The target is the carrier domain of nonribosomal peptide synthetase 13 from Aspergillus fumigatus.

Target sequence: PPSTPKEATIRSLYSNVLNLPIDLIGMDDTFLRLGGDSLQAIRLVAAARAAGLILQAKDILSSQSTLAEQSKRAGLIQ

Starting antibody Fv, with VH and VL each numbered sequentially: VH: QVQLQQPGAELVKPGASVKLSCKASGYTSTPIFIHWVKQRPGRGLEWIGRILLEYGIIKYNEKFKSKATLTVDKPSSTAYMQLSSLTSEDSAVYYCARRRLGGAIILDYWGQGTTLTVSS VL: QAVVTQESALTTSPGETVTLTCRSSTGAITEGQFTNWVQEKPDHLFTGLIGGTSNRVPGVPARFSGSLIGDKAALTITGAQTEDEAIYFCALNFNNHWVFGGGTKLTVL

Computed backbone of the complex, before any changes:
Amino acid sequence: PPSTPKEATIRSLYSNVLNLPIDLIGMDDTFLRLGGDSLQAIRLVAAARAAGLILQAKDILSSQSTLAEQSKRAGLIQ
Amino acid sequence: QVQLQQPGAELVKPGASVKLSCKASGYTSTPIFIHWVKQRPGRGLEWIGRILLEYGIIKYNEKFKSKATLTVDKPSSTAYMQLSSLTSEDSAVYYCARRRLGGAIILDYWGQGTTLTVSS
Amino acid sequence: QAVVTQESALTTSPGETVTLTCRSSTGAITEGQFTNWVQEKPDHLFTGLIGGTSNRVPGVPARFSGSLIGDKAALTITGAQTEDEAIYFCALNFNNHWVFGGGTKLTVL
Repeated sequence: PPSTPKEATIRSLYSNVLNLPIDLIGMDDTFLRLGGDSLQAIRLVAAARAAGLILQAKDILSSQSTLAEQSKRAGLIQ
Repeated sequence: QVQLQQPGAELVKPGASVKLSCKASGYTSTPIFIHWVKQRPGRGLEWIGRILLEYGIIKYNEKFKSKATLTVDKPSSTAYMQLSSLTSEDSAVYYCARRRLGGAIILDYWGQGTTLTVSS
Repeated sequence: QAVVTQESALTTSPGETVTLTCRSSTGAITEGQFTNWVQEKPDHLFTGLIGGTSNRVPGVPARFSGSLIGDKAALTITGAQTEDEAIYFCALNFNNHWVFGGGTKLTVL
């Protein structure tokens, strides 16, 4: 269900960090609802940076911030 | 109709280990977390940890990390909690409760609990 | 570690509205703690009532509602019934870690 390359990249990063099959991760899921915690959020930020994306741990841990919304806010490393 | 089935009671000796079961039944299209909770008389409830039934992915309360080991048997839809080096402090009722992966953060269905008595 | 505090006991009468509260030592309770309310009836019968502050579990009577009031989470029973006599626990989620309150014994006379 990803509609953009950023969404697809973040979905893959979620899958790796949370150790969840990628098919279980939807664009309307939040990191917390998928069982994620603050340590995993830090790992997600680091993995995103390596993939050329800037994510904020505070946004990732927000109770209302979906993967799709995080994708919209994600910065690019030039 | 989702149900969590637990044995009613276990009697064990100090120093031994016990493996408590929680069998999930009923229709579900979404993977579920099974949460484990300890209740001692007059002491309220303590969260022990949870495990994703279909994939074995675990989070523990650090207080219980050296006491409890969570596992699953995917074919039988059964979650297990092993308690080791039992003492009288482990005598309690132990519940399992569920939450759907990705769903609202609600512990909606609870097992009937297993009363563990540690006695010599 | 967070301490979650509830009234130890409350008494109400059939038909009355009663509100149970839940307070956290960490500060104000927000939607970010996903407050759950769980009912314990005799013989260790636990039923989830509400989670995510206000979302009723399917099958739970509409007289049960959840909310945030000031710094606390609240469970309101509008038109209490005699079968509502039970112990009610609130549970707060901190970083996917659950902390339970001590429980409120509700008596309906």

All structures and outcomes are computed rather than measured, by comparing interfaces that a model predicts.

## Round 1: VL N95D

VL N95D, in CDR-L3, outperforms the starting design in silico and becomes the parent. Like the asparagine, the aspartate lies against target D37 and S38 and hydrogen-bonds to the backbone and side chain of S38. A carboxylate may accept these bonds more strongly, offsetting the like charge of target D37 nearby. Elsewhere, VH I57 loses its packing with target L20, as does VL N96 with target G35.

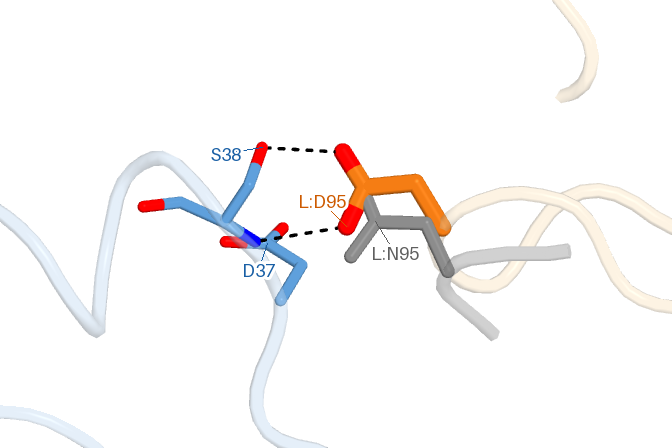
VL N95D is shown with the old side chain in gray, the new one in orange and target D37 and S38 in blue. The close-ups each come from a single predicted structure, whose polar contacts are dashed; the description keeps to bonds found in a majority of the models.

## Round 2: VL G32D

With VL G32D, in CDR-L1, the design is less likely to bind than the parent, by the model. The glycine has no consistent target contact, whereas the aspartate hydrogen-bonds to the backbone and side chain of target S63. These added bonds do not explain the decline, and the parent stands.

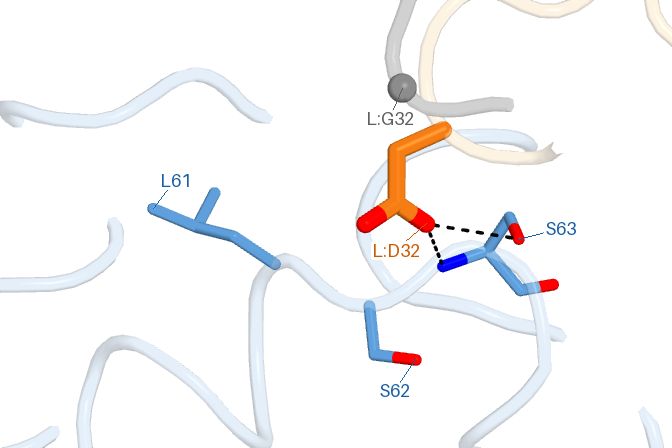
VL G32D is shown beside target L61, S62 and S63.

## Round 3: VL F34Q

The CDR-L1 edit VL F34Q underperforms the parent in silico and is set aside. The phenylalanine rests against target L32 and S63, while the glutamine only grazes S63. The likely cost is the loss of nonpolar cover for target L32, which nothing in this variant replaces.

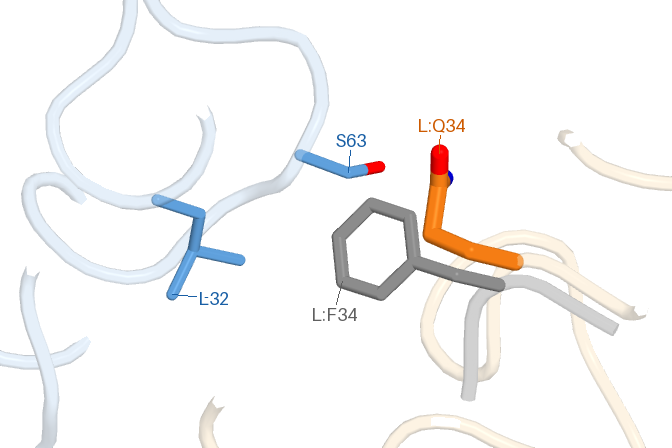
VL F34Q appears with target L32 and S63.

## Round 4: VL N96R

VL N96R, in CDR-L3, makes binding far less likely, by the model. The parent's asparagine hydrogen-bonds to the backbone of target G36; with arginine, the complex cannot be placed reliably. A long, charged side chain may not fit where a short amide approaches the target's main chain.

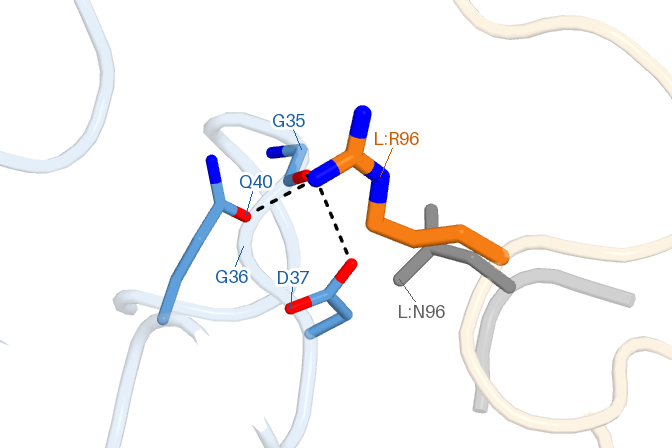
VL N96R is drawn with target G35, G36, D37 and Q40.

## Round 5: VH F33K

In CDR-H1, VH F33K underperforms the parent by a wide margin in silico. The phenylalanine only brushes target R33, L34 and G35, yet the lysine variant has no dependable predicted pose. Such light contacts do not account for so large a loss. The ring may support neighbouring binder loops, and a positive charge may be unwelcome near target R33.

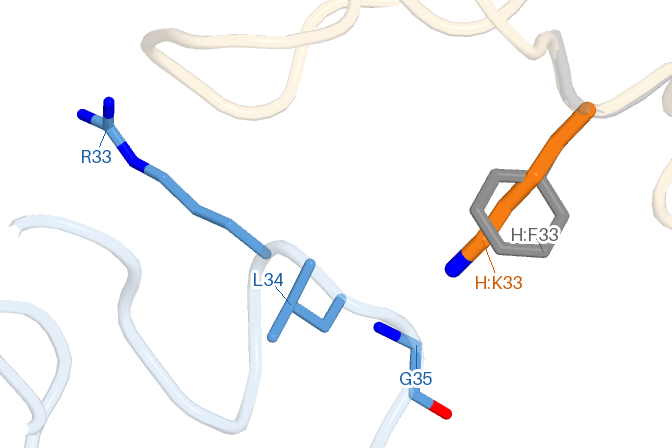
VH F33K is laid onto the parent's pose beside target R33, L34 and G35.

## Round 6: VH I32Y and VH R100K

Together, VH I32Y in CDR-H1 and VH R100K in CDR-H3 leave the design less likely to bind, by the model. Neither position keeps up a contact with the target before or after the change. The contacts therefore offer no explanation, and the effect cannot be assigned to either edit.

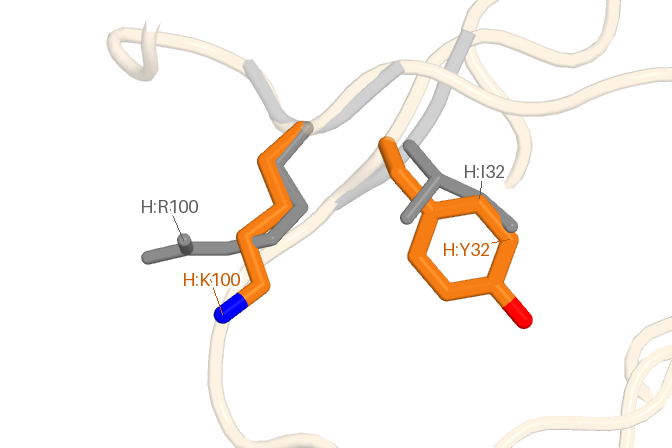
VH I32Y and VH R100K are shown, with no target residue close enough to be drawn.

## Round 7: VH G103L

VH G103L, in CDR-H3, greatly underperforms the parent in silico. The glycine makes glancing contact with target R33, and the leucine variant yields no trustworthy arrangement of the complex. Glycine may give the loop the room or backbone shape that lets the adjacent VH G102 hydrogen-bond to the main chain of target R33.

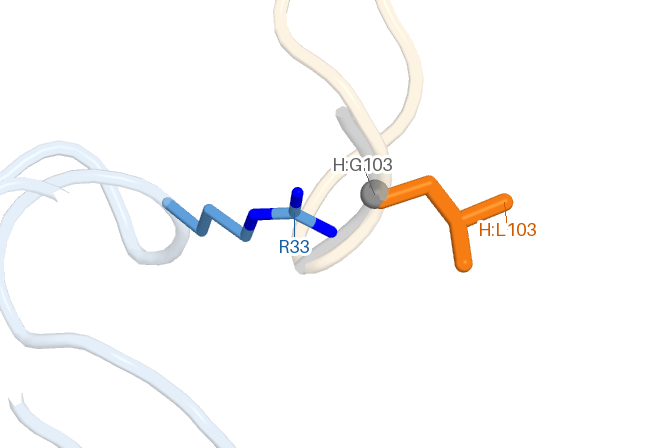
VH G103L is shown next to target R33.

## Round 8: VL N96Y

A design carrying VL N96Y is much less likely to bind than the parent, by the model. The asparagine bonds to the backbone of target G36, while the tyrosine variant's placement is too uncertain for contacts to be assigned. Tyrosine and arginine differ in charge but fare alike, which suggests that bulk, loss of the amide's bond, or both are responsible.

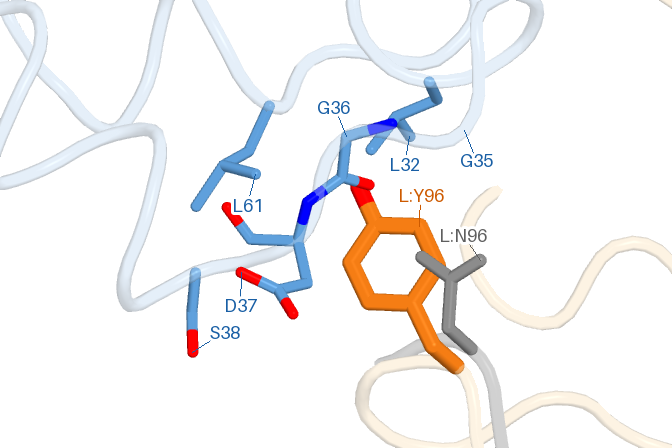
VL N96Y is overlaid on the parent's pose with target L32, G35, G36, D37, S38 and L61.

## Round 9: VH R50W and VH R99K

The pairing of VH R50W in CDR-H2 with VH R99K in CDR-H3 underperforms heavily in silico. In the parent, VH R50 hydrogen-bonds to the backbone of target G35, and VH R99 to that of target R33. The variant is not docked with any confidence. Arginine's guanidinium suits backbone carbonyls, and tryptophan and lysine may not reproduce its reach and geometry, although their separate effects are unknown.

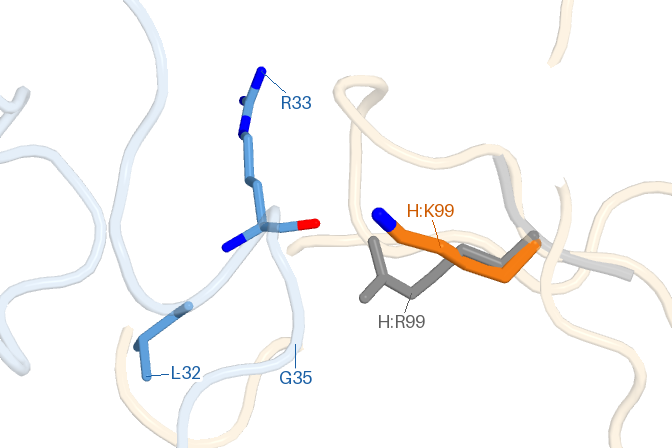
VH R99K is laid onto the parent's pose near target L32, R33 and G35.

## Round 10: VH F33N and VH G103A

With VH F33N and VH G103A combined, binding is far less likely than for the parent, by the model. Both original residues lightly touch target R33, and VH F33 also skims target L34 and G35. No reliable pose emerges for the variant. The result agrees with rounds 5 and 7 in suggesting a structural role for these positions, but it isolates neither edit.

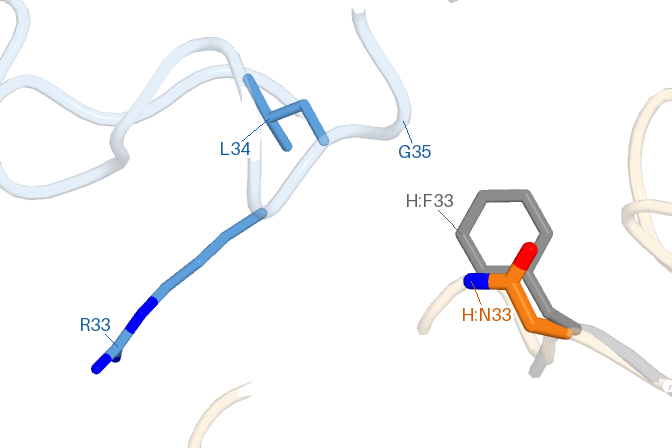
VH F33N is superimposed on the parent's pose with target R33, L34 and G35.

## Round 11: VH G103Q

VH G103Q underperforms the parent in silico, though less severely than leucine does at this position. Glutamine grazes target R33 just as glycine does, so the contacts leave the loss unexplained. The loop plausibly prefers glycine's backbone freedom, while accommodating a flexible polar side chain more easily than a branched nonpolar one.

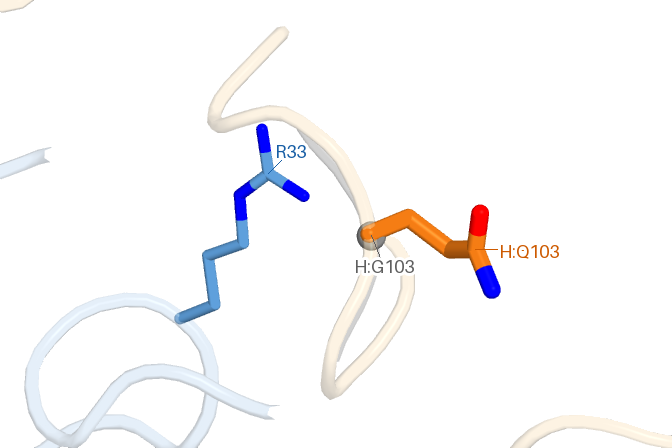
VH G103Q appears beside target R33.

## Round 12: VH P31Y and VH I57T

VH P31Y in CDR-H1 and VH I57T in CDR-H2 jointly make the design much less likely to bind, by the model. The proline sits against target L24, and the isoleucine skims target L18, N19 and L20. The variant's position on the target is unresolved. A bulkier ring or a smaller, more polar side chain could disturb the fit to this leucine-rich patch, but the two effects cannot be separated.

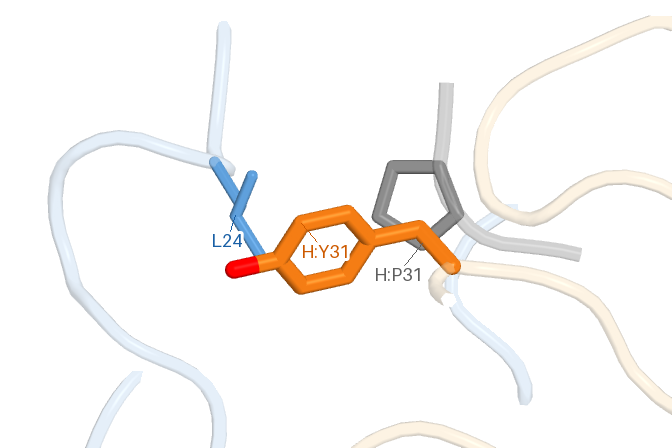
VH P31Y is shown with target L24.

## Round 13: VL D95Y and VL N96G

The adjacent CDR-L3 edits VL D95Y and VL N96G underperform the parent in silico. The tyrosine lies against target L32, S38 and L61 and removes the like charge near target D37, but gives up the hydrogen bonds to S38. The glycine loses the bond to the backbone of target G36 and only brushes G36 and D37. VH P31 also loses its packing with target L24. For the pair as a whole, new packing appears not to repay the lost interactions.

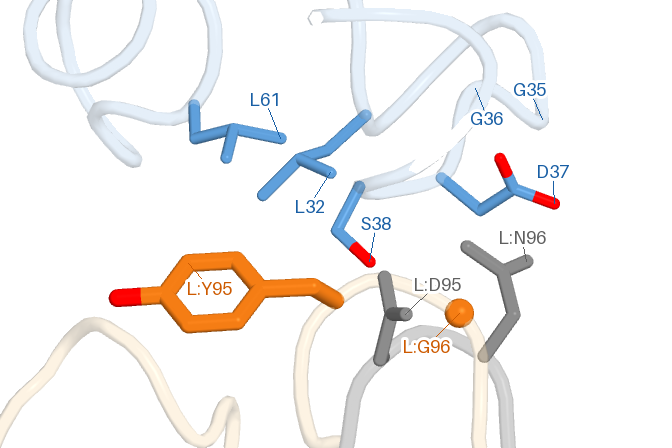
VL D95Y and VL N96G are drawn with target L32, G35, G36, D37, S38 and L61.

## Round 14: VH R50K and VH Y55N

With VH R50K and VH Y55N, both in CDR-H2, the design is less likely to bind, by the model. In the parent, the arginine bonds to the backbone of target G35 and the tyrosine covers target P21 and L24. The variant adopts a different pose: the lysine contacts target L76 and hydrogen-bonds to the backbone of target I77, while the asparagine bonds to the backbone of target A51. The shift suggests that one or both original residues help to locate the antibody on its site.

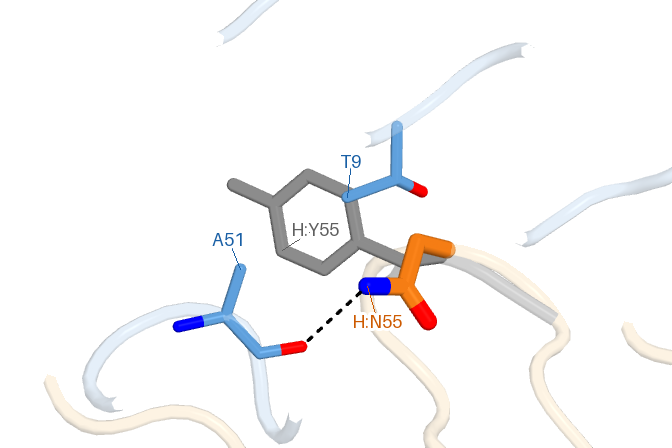
VH Y55N is shown with target T9 and A51, with the parent laid onto the variant's pose.

## Round 15: VH R99W

VH R99W, made alone, underperforms the parent sharply in silico. The arginine hydrogen-bonds to the backbone of target R33, whereas tryptophan leaves the complex without a credible pose. A rigid indole probably cannot reach that backbone as the long, flexible arginine does.

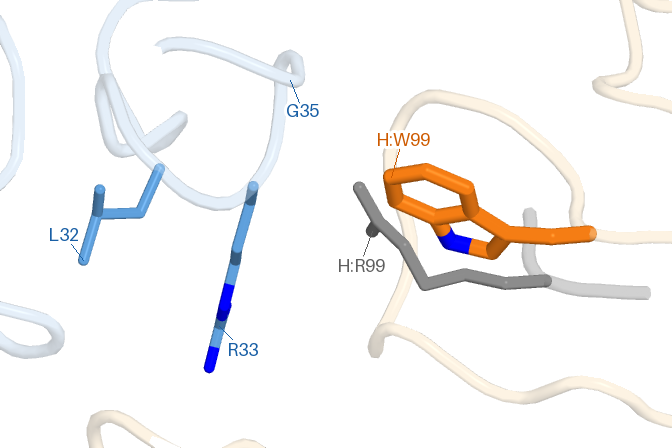
VH R99W is drawn beside target L32, R33 and G35.

## Round 16: VL F34Q and VL N93L

VL F34Q in CDR-L1, combined with VL N93L in CDR-L3, is more likely to bind than the parent, by the model. Both edits are carried forward alongside VL N95D. The phenylalanine contacts target L32 and S63, and the glutamine now keeps the packing with L32. The leucine lightly touches target L32 as well, where the asparagine has no lasting contact.

Because VL F34Q alone underperforms this same parent in round 3, VL N93L makes the difference when glutamine is present. It may restore nonpolar surroundings for target L32 or help to position the glutamine. Its effect alone is untested.

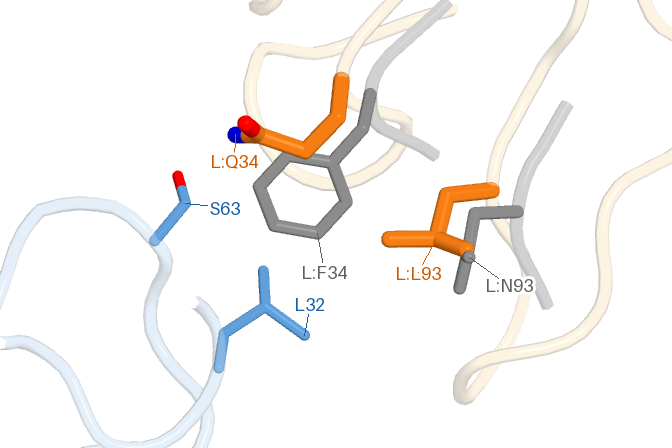
VL F34Q and VL N93L appear with target L32 and S63.

## Round 17: VH R99Y

VH R99Y greatly underperforms the new parent in silico. The arginine bonds to the backbone of target R33, and the tyrosine variant cannot be positioned with confidence. As with tryptophan, an aromatic hydrogen-bond donor seems a poor substitute for the guanidinium.

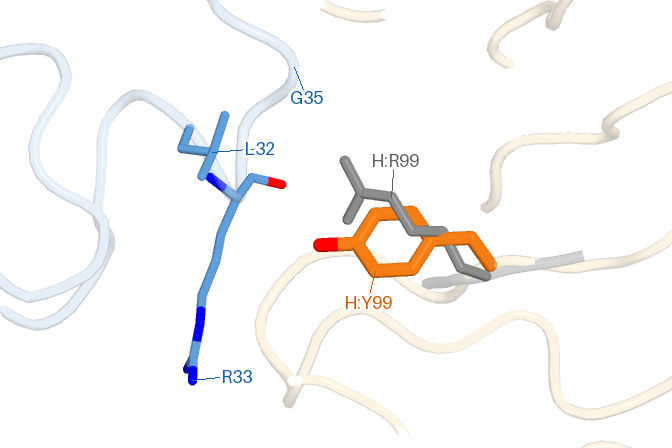
VH R99Y is overlaid on the parent's pose with target L32, R33 and G35.

## Round 18: VL G32D

VL G32D, now made in the parent carrying VL F34Q and VL N93L, outperforms it in silico and is kept. The glycine only grazes target S63, while the aspartate hydrogen-bonds to its backbone and side chain, as in round 2. This time the neighbouring VL E31 also gains a backbone hydrogen bond to target S63 and packing against target Q64. The edits of round 16 may let CDR-L1 settle against this target loop, which would explain why the same edit has opposite outcomes in the two parents.

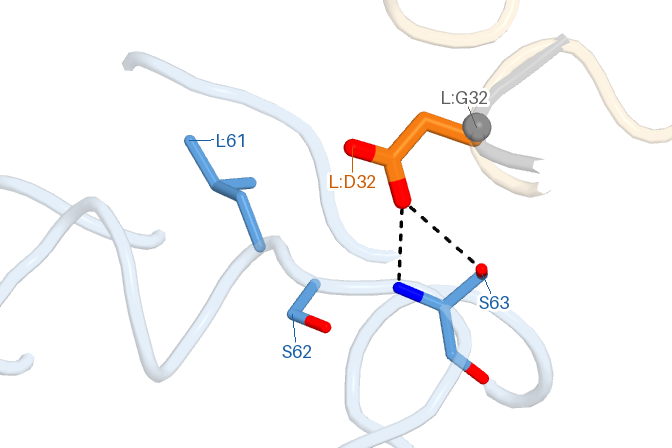
VL G32D is drawn with target L61, S62 and S63.

## The final design and what the predictions favor

The best design is that of round 18, which far outperforms the start in silico and has a confidently predicted interface. It carries VL G32D, F34Q, N93L and N95D, with VH unchanged.

Final sequence: VH: QVQLQQPGAELVKPGASVKLSCKASGYTSTPIFIHWVKQRPGRGLEWIGRILLEYGIIKYNEKFKSKATLTVDKPSSTAYMQLSSLTSEDSAVYYCARRRLGGAIILDYWGQGTTLTVSS VL: QAVVTQESALTTSPGETVTLTCRSSTGAITEDQQTNWVQEKPDHLFTGLIGGTSNRVPGVPARFSGSLIGDKAALTITGAQTEDEAIYFCALLFDNHWVFGGGTKLTVL

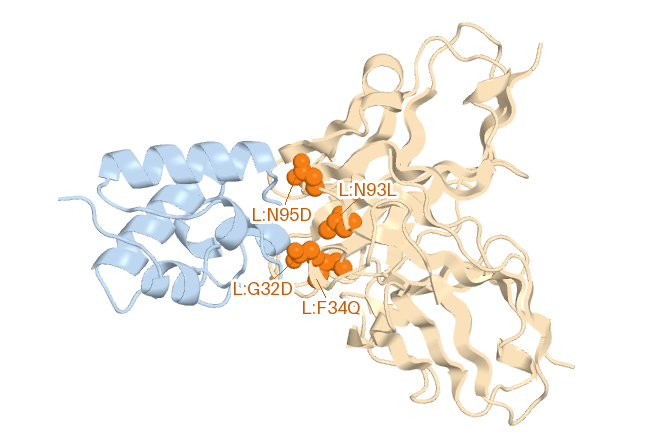
The whole final complex is shown with the target in pale blue, the binder in pale orange and the side chains that differ from the start as orange spheres.

The predictions favor a binder that hydrogen-bonds to the target's backbone between R33 and S38. VH R99 and the main chain of VH G102 engage target R33, VH R50 engages target G35, VL N96 engages target G36, and VL D95 engages target S38. This points to arginine at VH positions 50 and 99 and short polar side chains at VL positions 95 and 96, though the evidence for VH R50 comes only from paired edits. VH K59, never edited, adds a salt bridge with target D37.

Around this polar core, the modelled interface covers the target's leucines with nonpolar or aromatic side chains. VH P31, Y55 and L101 gather at target L24, while VH I105 and VL L93 lie against target L32. Glutamine at VL position 34 is favored when accompanied by VL L93. With both in place, aspartate at VL position 32 is favored too, and CDR-L1 engages target S63 and Q64.

The predictions disfavor aromatic replacements for VH R99, bulky side chains in place of VL N96, lysine in place of VH F33, and larger residues in place of VH G103. The last two positions hardly contact the target, so light contact does not make a position free to change. Nor does an added hydrogen bond guarantee better predicted binding, since its value can depend on the surrounding residues.